# Mutating a nanobody against an N-acetyltransferase domain-containing protein

The target is an N-acetyltransferase domain-containing protein from Neisseriaceae.

Target sequence: MSLLTLLRPATVQDCKDIFKVHLHSVQYTCILSYNEHALKVWEGLLNTESYLPTISDPDKALWVAEYKGNIQGFFQIDCQEAQLDALYVHPLFHNLGLGTALLHQAETIAHKSGLSFLKLYASLNSVPFYLLNRYESLGSAVLQLDPSIKIKCELMRKHL

Starting nanobody, numbered sequentially along the chain: QVQLQESGGGLVQAGGSLRLTCALSERISSSYILGWFRQPPGKEREFVASLFVVNGKTHYTDSVKGRFTISRDNAENTLYLQMNSLKTEDTAVYYCAAQHRNRADENDWFQYWGQGTQVTVSS

Predicted complex (target, then binder):
């Protein structure tokens, strides 16, 4: 991890910046694997206030990566479900090690919480990243975006 | 595993109101979708309403729009269905349900179901 990178727990003041990273990742990274209509419905599920319950939940953790003083990545875990709920790096800041640093921190928190594994539902575009980080595929899965629209993803797991 | 239990069913006259309650065994995470379904006499179970916990968005079948309201009390771990302007066609066993937004590639919408509560609307 470089001197330009700081990982820390999120605060309520970070929600706007987390939203920007999340939204831009759906808009500009996930387009490589999903059609535009599905992405538009997915974007409609995101809002700045959706991160507040996670920050206050003792069974969850929400962390940000600062790069040169600005939030450019985040992850969210749910320790009750042994699950990495989300991990995104702003599209313009890929290939700087932020994703791997965030993932290792999430795994550290999960391990310290007593979890023997961490599971996730990878967007199709992110599967190669998780394979490189020694996650195994458990098969095809879906994310339900609204009553009529679902998108395909990959259920993956790593033993900690 | 979340467990669900309905209450609040009963006999009511057409035009009346009834509120169904669904108690959840644990706090439901933002990854859940909550829903109400019903099974009219002699018919298959049908969708009534859903609530996406992540952002609070709701969806309704056309026949209940404007008359039924799905809602949730986060502090009490409770899902509600407020049913107003009831019609005899609303007579059914009502079920609450829950599922994760992420799931294995299966055909079923909902994985967890309550046992049902009877609603009878008389003319």
């Amino acid at each position: 991890m470089s001197l330009l990178t700081l990982l820390r727990p999120a605060t309520v003041q970070d929600c706007k910046d987390i939203f920007k990273v999340h939204l831009h990742s759906v808009q500009y990274t996930c387009i490589l694997s999903y059609n535009e209509h599905a992405l538009k419905v997915w974007e409609g599920l995101l809002n700045t206030e959706s991160y507040l319950p996670t920050i206050s939940d003792p069974d969850k953790a929400l962390w940000v990566a600062e790069y040169k003083g600005n939030i450019q990545g985040f992850f969210q875990i749910d320790c009750q479900e042994a699950q990495l709920d989300a991990l995104y790096v702003h599209p313009l800041f890929h290939n700087l090690g932020l994703g791997t640093a965030l993932l290792h921190q999430a795994e550290t928190i999960a391990h310290k919480s007593g979890l023997s594994f961490l599971k996730l539902y990878a967007s199709l575009n992110s599967v190669p990243f998780y394979l490189l980080n020694r996650y195994e595929s458990l098969g095809s899965a879906v994310l339900q975006l609204d009553p009529s629209i679902k998108i395909k993803c990959e259920l993956m797991r790593k033993h900690l | 595993q979340v467990q669900l239990q309905e209450s609040g069913g009963g006999l009511v006259q057409a035009g009346g109101s009834l509120r169904l309650t669904c108690a959840l065994s644990e706090r439901i995470s933002s990854s859940y979708i909550l829903g109400w379904f019903r099974q009219p006499p002699g018919k298959e179970r049908e969708f009534v309403a859903s609530l996406f916990v992540v952002n609070g968005k709701t969806h309704y079948t056309d026949s209940v729009k404007g008359r039924f309201t799905i809602s949730r009390d986060n502090a009490e771990n409770t899902l509600y269905l407020q049913m107003n302007s009831l019609k005899t066609e609303d007579t059914a066993v009502y079920y609450c349900a829950a599922q994760h937004r992420n799931r294995a590639d299966e055909n079923d919408w909902f994985q967890y179901w309550g046992q049902g509560t009877q609603v009878t609307v008389s003319s």

All structures and binding outcomes here are computed predictions, with no measurements behind them.

## Variant 1: R103Y

Problem: Is predicted binding lost with R103Y in CDR3?

Solution: Yes, it declines. The binder's Arg103 rests against target Val142, shares a backbone hydrogen bond with it, and hydrogen-bonds to target Gln144. The tyrosine variant has no reliable pose to show what changes, and the starting design remains the current lead.

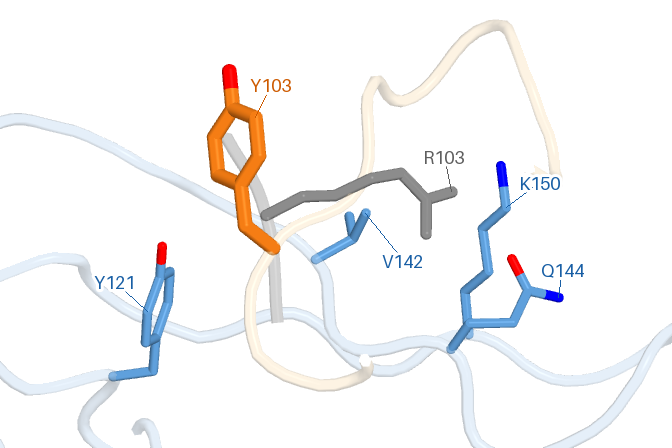
R103Y, with the old side chain gray, the new one orange, and target Tyr121, Val142, Gln144 and Lys150 blue. Each close-up shows one of several predicted models, with close polar atoms joined by dashes; a bond that most other predictions lack is treated as absent in the text.

## Variant 2: Y32K

Problem: Describe how the CDR1 variant Y32K binds compared with the current lead.

Solution: It is predicted to bind more weakly. The binder's Tyr32 has no stable target contact and the lysine variant cannot be placed confidently, so contacts leave the decline unexplained.

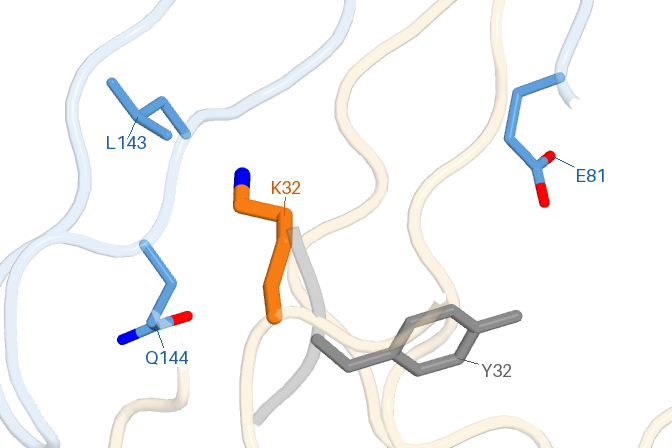
Y32K laid onto the earlier design's pose, near target Glu81, Leu143 and Gln144.

## Variant 3: R103I

Problem: Is R103I expected to enhance or reduce affinity?

Solution: It is expected to reduce it. Arginine's contacts with target Val142 and Gln144 give way to an uncertain pose. Isoleucine's branched, nonpolar side chain may suit this hydrogen-bonded site poorly.

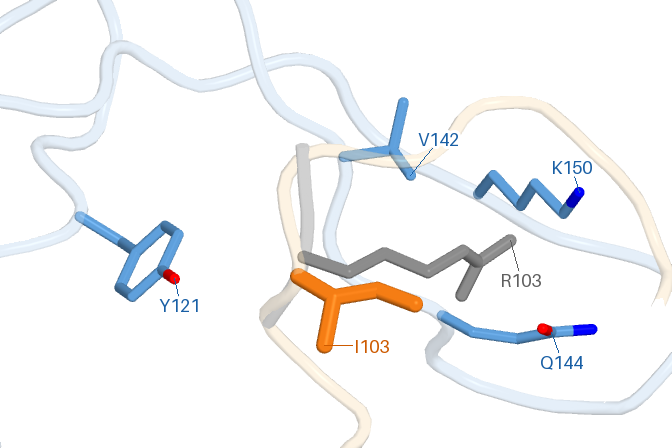
R103I beside target Tyr121, Val142, Gln144 and Lys150.

## Variant 4: F52Y and D105P

Problem: Is predicted binding lost with F52Y in CDR2 plus D105P in CDR3?

Solution: Yes, it weakens. The binder's Phe52 lies against target Leu145 and Asp146, while its Asp105 only grazes target Ser140, Ala141, Val142 and Lys150. The double mutant has no dependable pose, and neither mutation can be blamed alone.

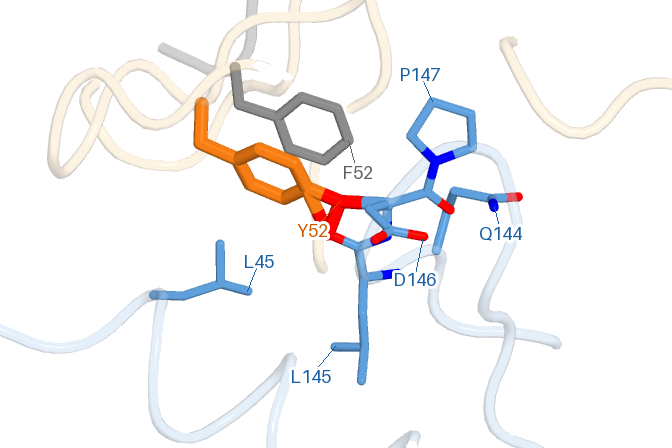
F52Y beside target Leu45 and Gln144 through Pro147.

## Variant 5: N55H and R103H

Problem: With N55H in CDR2 and R103H in CDR3, how does binding compare with the current lead?

Solution: It is predicted to be tighter, and both mutations are kept. The binder's His55 settles against target Leu45, which Asn55 only brushed, and its Phe52 gains contact with target Pro147.

The binder's His103 retains arginine's contacts with target Val142 and Gln144 but, being mostly neutral, no longer puts a positive charge near target Lys150. Better packing or less repulsion could explain the gain, although tyrosine and isoleucine show that removing the charge is not sufficient.

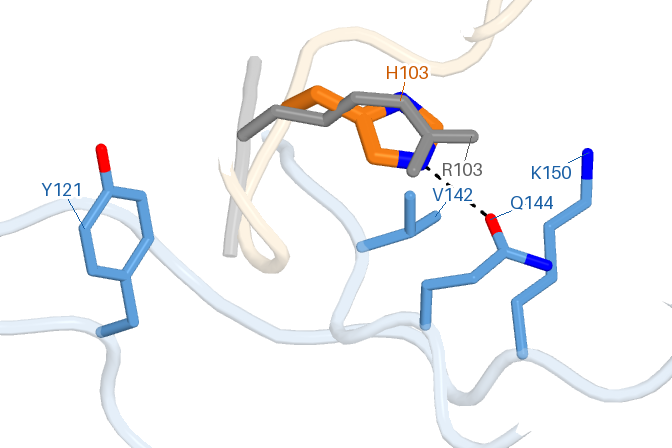
R103H beside target Tyr121, Val142, Gln144 and Lys150.

## Variant 6: F52V

Problem: Is F52V expected to raise or lower affinity?

Solution: It is expected to lower it sharply. The binder's Phe52 covers target Gln144 through Pro147, whereas the valine variant finds no convincing pose. Valine is probably too small to span this stretch.

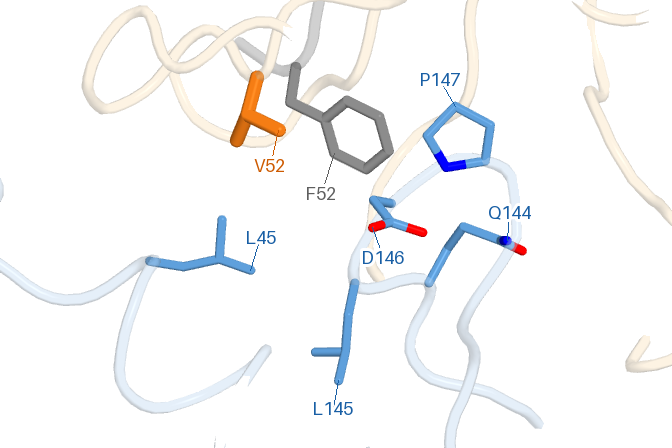
F52V beside target Leu45 and Gln144 through Pro147.

## Variant 7: Y32F

Problem: Does predicted binding suffer with Y32F?

Solution: Yes, it declines. The binder's Tyr32 only skims target Glu81, yet without its hydroxyl the pose becomes uncertain. As with lysine, the contacts offer no clear reason.

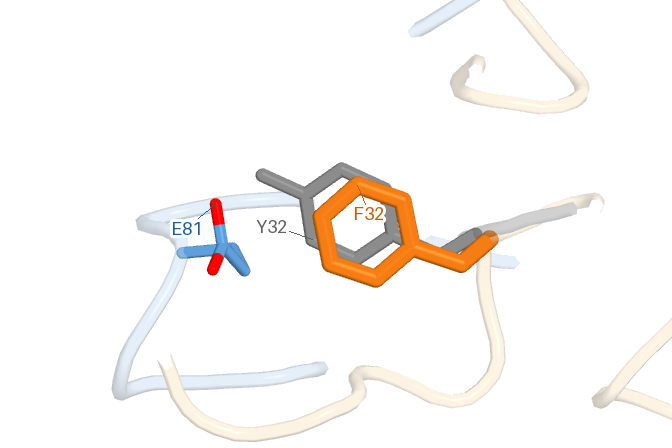
Y32F near target Glu81.

## Variant 8: N102Y

Problem: Describe how the CDR3 variant N102Y binds relative to the current lead.

Solution: It is predicted to bind far more tightly and becomes the current lead. The binder's Asn102 packed only against target Tyr121, while tyrosine also reaches target Leu143 and Cys153. The ring probably covers this largely hydrophobic patch better. The gain comes despite a lost salt bridge between binder Arg27 and target Asp57.

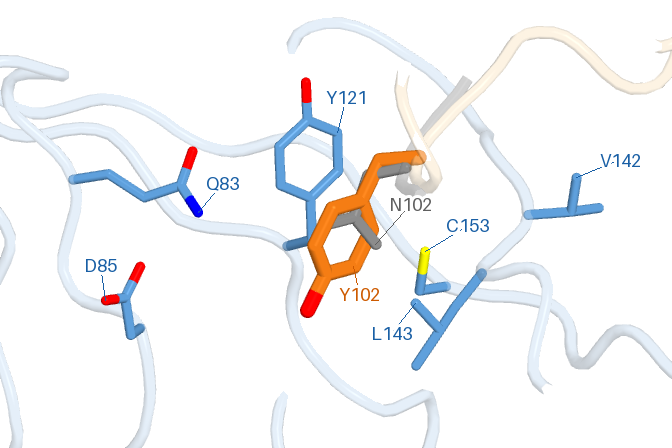
N102Y among target residues including Tyr121, Leu143 and Cys153.

## Variant 9: F52L

Problem: Is F52L expected to be affinity-enhancing or affinity-reducing?

Solution: It is expected to be reducing. Leucine trades phenylalanine's contacts along target Gln144 through Pro147 for target Leu45. A new hydrogen bond from binder His55 to that residue's backbone apparently cannot make up for the missing ring.

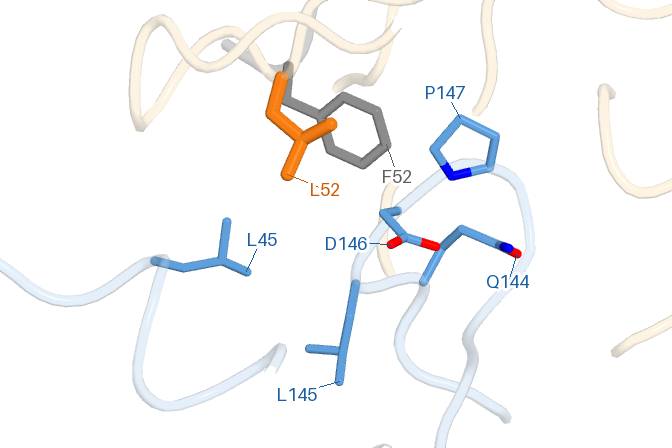
F52L beside target Leu45 and Gln144 through Pro147.

## Variant 10: R27K and D105P

Problem: Is predicted binding lost with R27K in CDR1 plus D105P?

Solution: No, it is about the same, and the current lead stays. Lysine loses binder Arg27's hydrogen bond to target Gln80. Proline gives up binder Asp105's packing against target Val142 and Lys150, and its salt bridge to the latter, resting instead on target Ser140 and Ala141. The lost contacts may be minor, or the new packing may offset them.

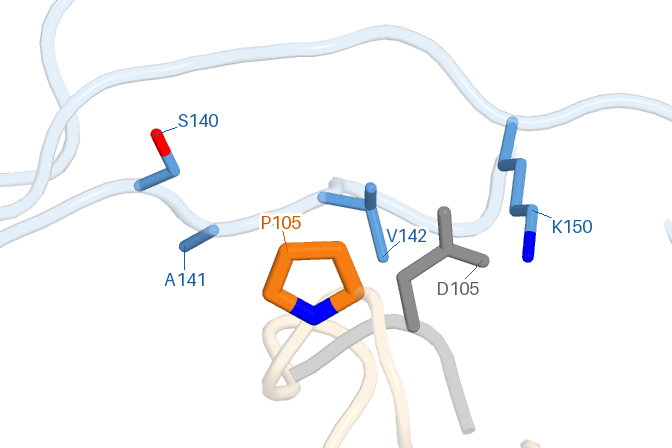
D105P beside target Ser140, Ala141, Val142 and Lys150.

## Variant 11: S30G and D105K

Problem: How does a variant with S30G in CDR1 and D105K compare with the current lead?

Solution: Its modelled binding is weaker. Glycine removes binder Ser30's hydrogen bond to target Lys60. The binder's new Lys105 still touches target Val142 but loses the salt bridge to target Lys150. Since the proline variant tolerates losing that bridge, charge repulsion or the glycine may be responsible, but neither is tested alone.

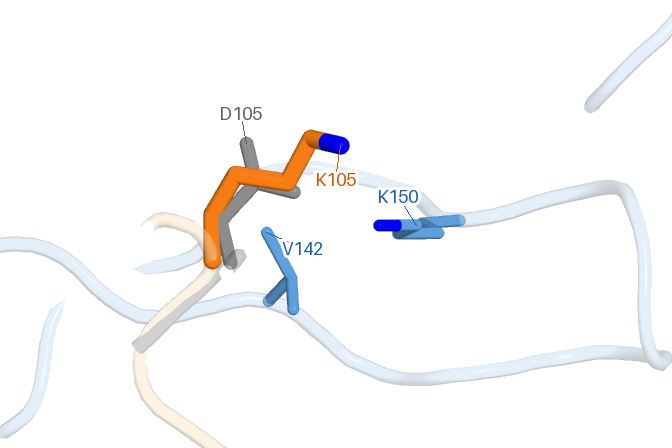
D105K beside target Val142 and Lys150.

## Variant 12: S31Y

Problem: Is S31Y in CDR1 expected to enhance or reduce affinity?

Solution: It is expected to enhance it, and it is carried forward. The binder's Ser31 had no lasting contact. Tyrosine hydrogen-bonds to target Asp78 and Asp85 and lies against target Glu81, Gln83 and Asp85. Its long ring likely brings a hydroxyl donor to acidic strands that serine cannot reach.

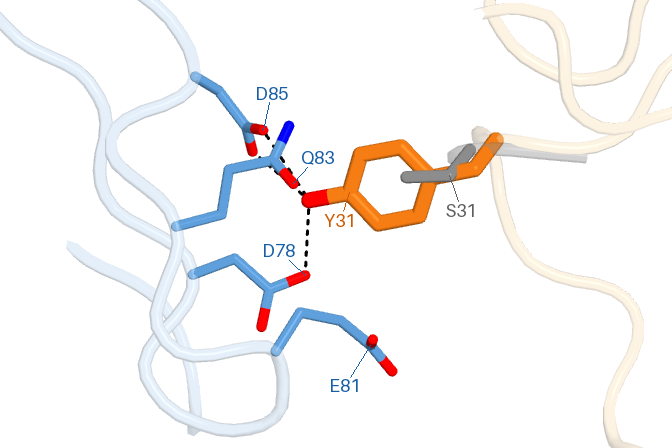
S31Y beside target Asp78, Glu81, Gln83 and Asp85.

## Variant 13: Y31V

Problem: Is predicted binding lost with Y31V?

Solution: Yes, it falls steeply. Valine loses the hydrogen bonds to target Asp78 and Asp85 and scarcely reaches target Glu81 and Gln83. A hydrogen bond regained between binder Ser30 and target Lys60 does not compensate, which suggests that tyrosine's reach and hydroxyl matter.

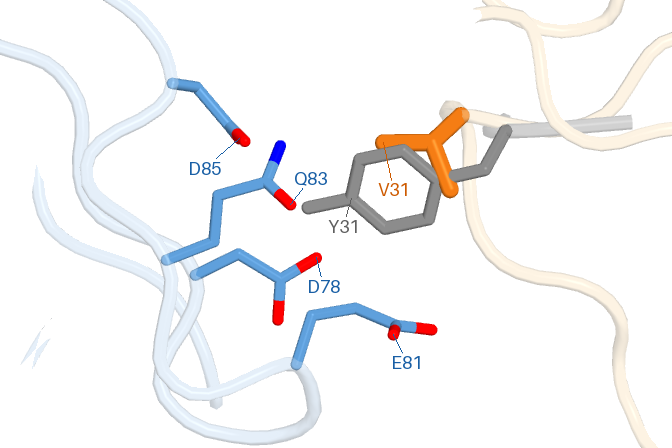
Y31V beside target Asp78, Glu81, Gln83 and Asp85.

## Variant 14: V54I and A104P

Problem: Describe binding with V54I in CDR2 and A104P in CDR3.

Solution: It is predicted to roughly match the current lead, so neither is kept. Binder position 54 makes no steady contact either way, and proline merely brushes target Ser140 and Ala141, where alanine had no stable contact. Elsewhere, binder Asp108 gains a salt bridge to target Lys150, while binder Trp109 loses its packing against target Gln144.

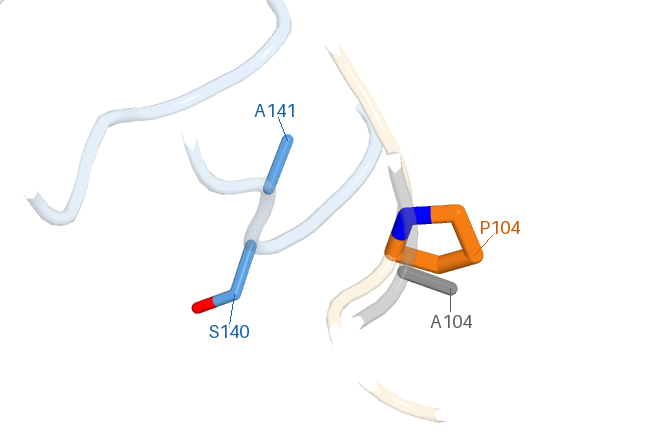
A104P near target Ser140 and Ala141.

## Variant 15: A104P

Problem: Is A104P alone expected to raise or lower affinity?

Solution: It is expected to do neither, and alanine stays. Proline adds only a glancing contact with target Ala141, probably too little to matter.

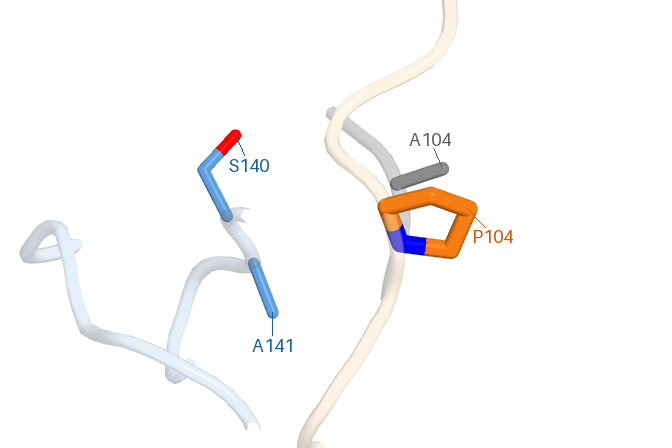
A104P as a single mutation, near target Ser140 and Ala141.

## Variant 16: F52Y

Problem: Is predicted binding lost with F52Y alone?

Solution: No, it is preserved, and the current lead stays. Tyrosine keeps phenylalanine's packing along target Gln144 through Pro147 and adds a hydrogen bond to the backbone of target Asp146, without evident benefit. The ring seems to be what counts. The earlier decline with F52Y plus D105P may reflect that pairing or the different surrounding sequence.

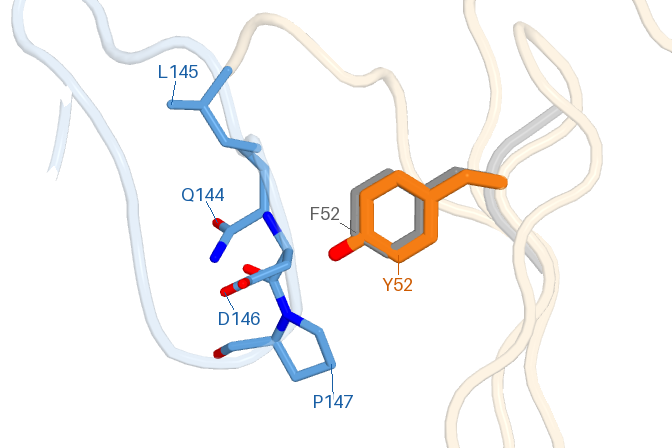
F52Y beside target Gln144, Leu145, Asp146 and Pro147.

## Variant 17: V54I

Problem: How does V54I alone compare with the current lead?

Solution: It is predicted to bind about equally and is not adopted. Neither valine nor isoleucine engages the target steadily, so the extra carbon presumably has nothing to pack against.

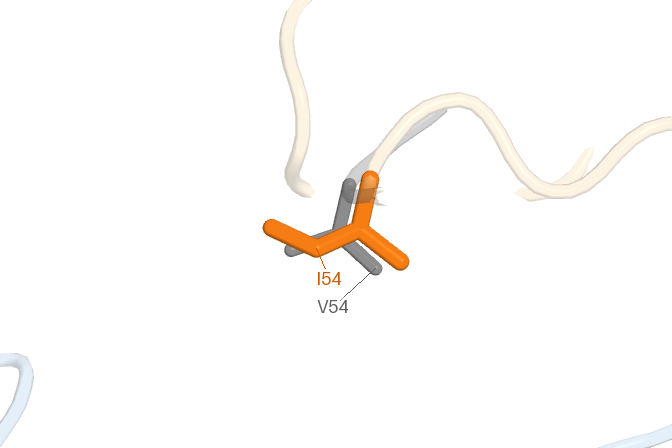
V54I, with no target residue close enough to be drawn.

## What this target wants from a binder

The best design carries S31Y, N55H, N102Y and R103H. It is predicted to bind far better than the start, with moderate confidence in its modelled interface.

Final sequence: QVQLQESGGGLVQAGGSLRLTCALSERISSYYILGWFRQPPGKEREFVASLFVVHGKTHYTDSVKGRFTISRDNAENTLYLQMNSLKTEDTAVYYCAAQHRYHADENDWFQYWGQGTQVTVSS

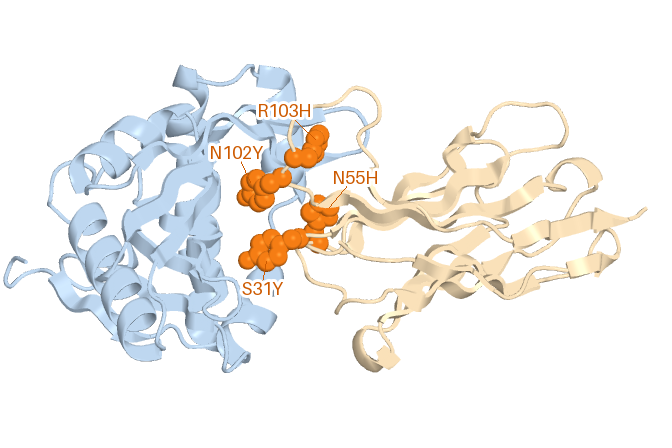
The final complex, with the target pale blue, the binder pale orange and side chains that differ from the start as orange spheres.

The predictions favor a CDR3 whose Arg101 and His103 make backbone hydrogen bonds to the target strand at Gln144 and Val142, supported by aromatic side chains. Binder Tyr102 covers target Tyr121, Leu143 and Cys153, and binder Tyr31 reaches the acidic target pair Asp78 and Asp85. Phenylalanine or tyrosine at binder position 52 spans target Gln144 through Pro147. Histidines at binder positions 55 and 103 are favored as a pair, with the former against target Leu45.

The predictions disfavor valine or leucine at binder position 52, valine at 31, tyrosine or isoleucine at 103, lysine or phenylalanine at 32, and S30G combined with D105K. The peripheral mutations V54I and A104P change little, and an added hydrogen bond or salt bridge does not by itself guarantee tighter predicted binding.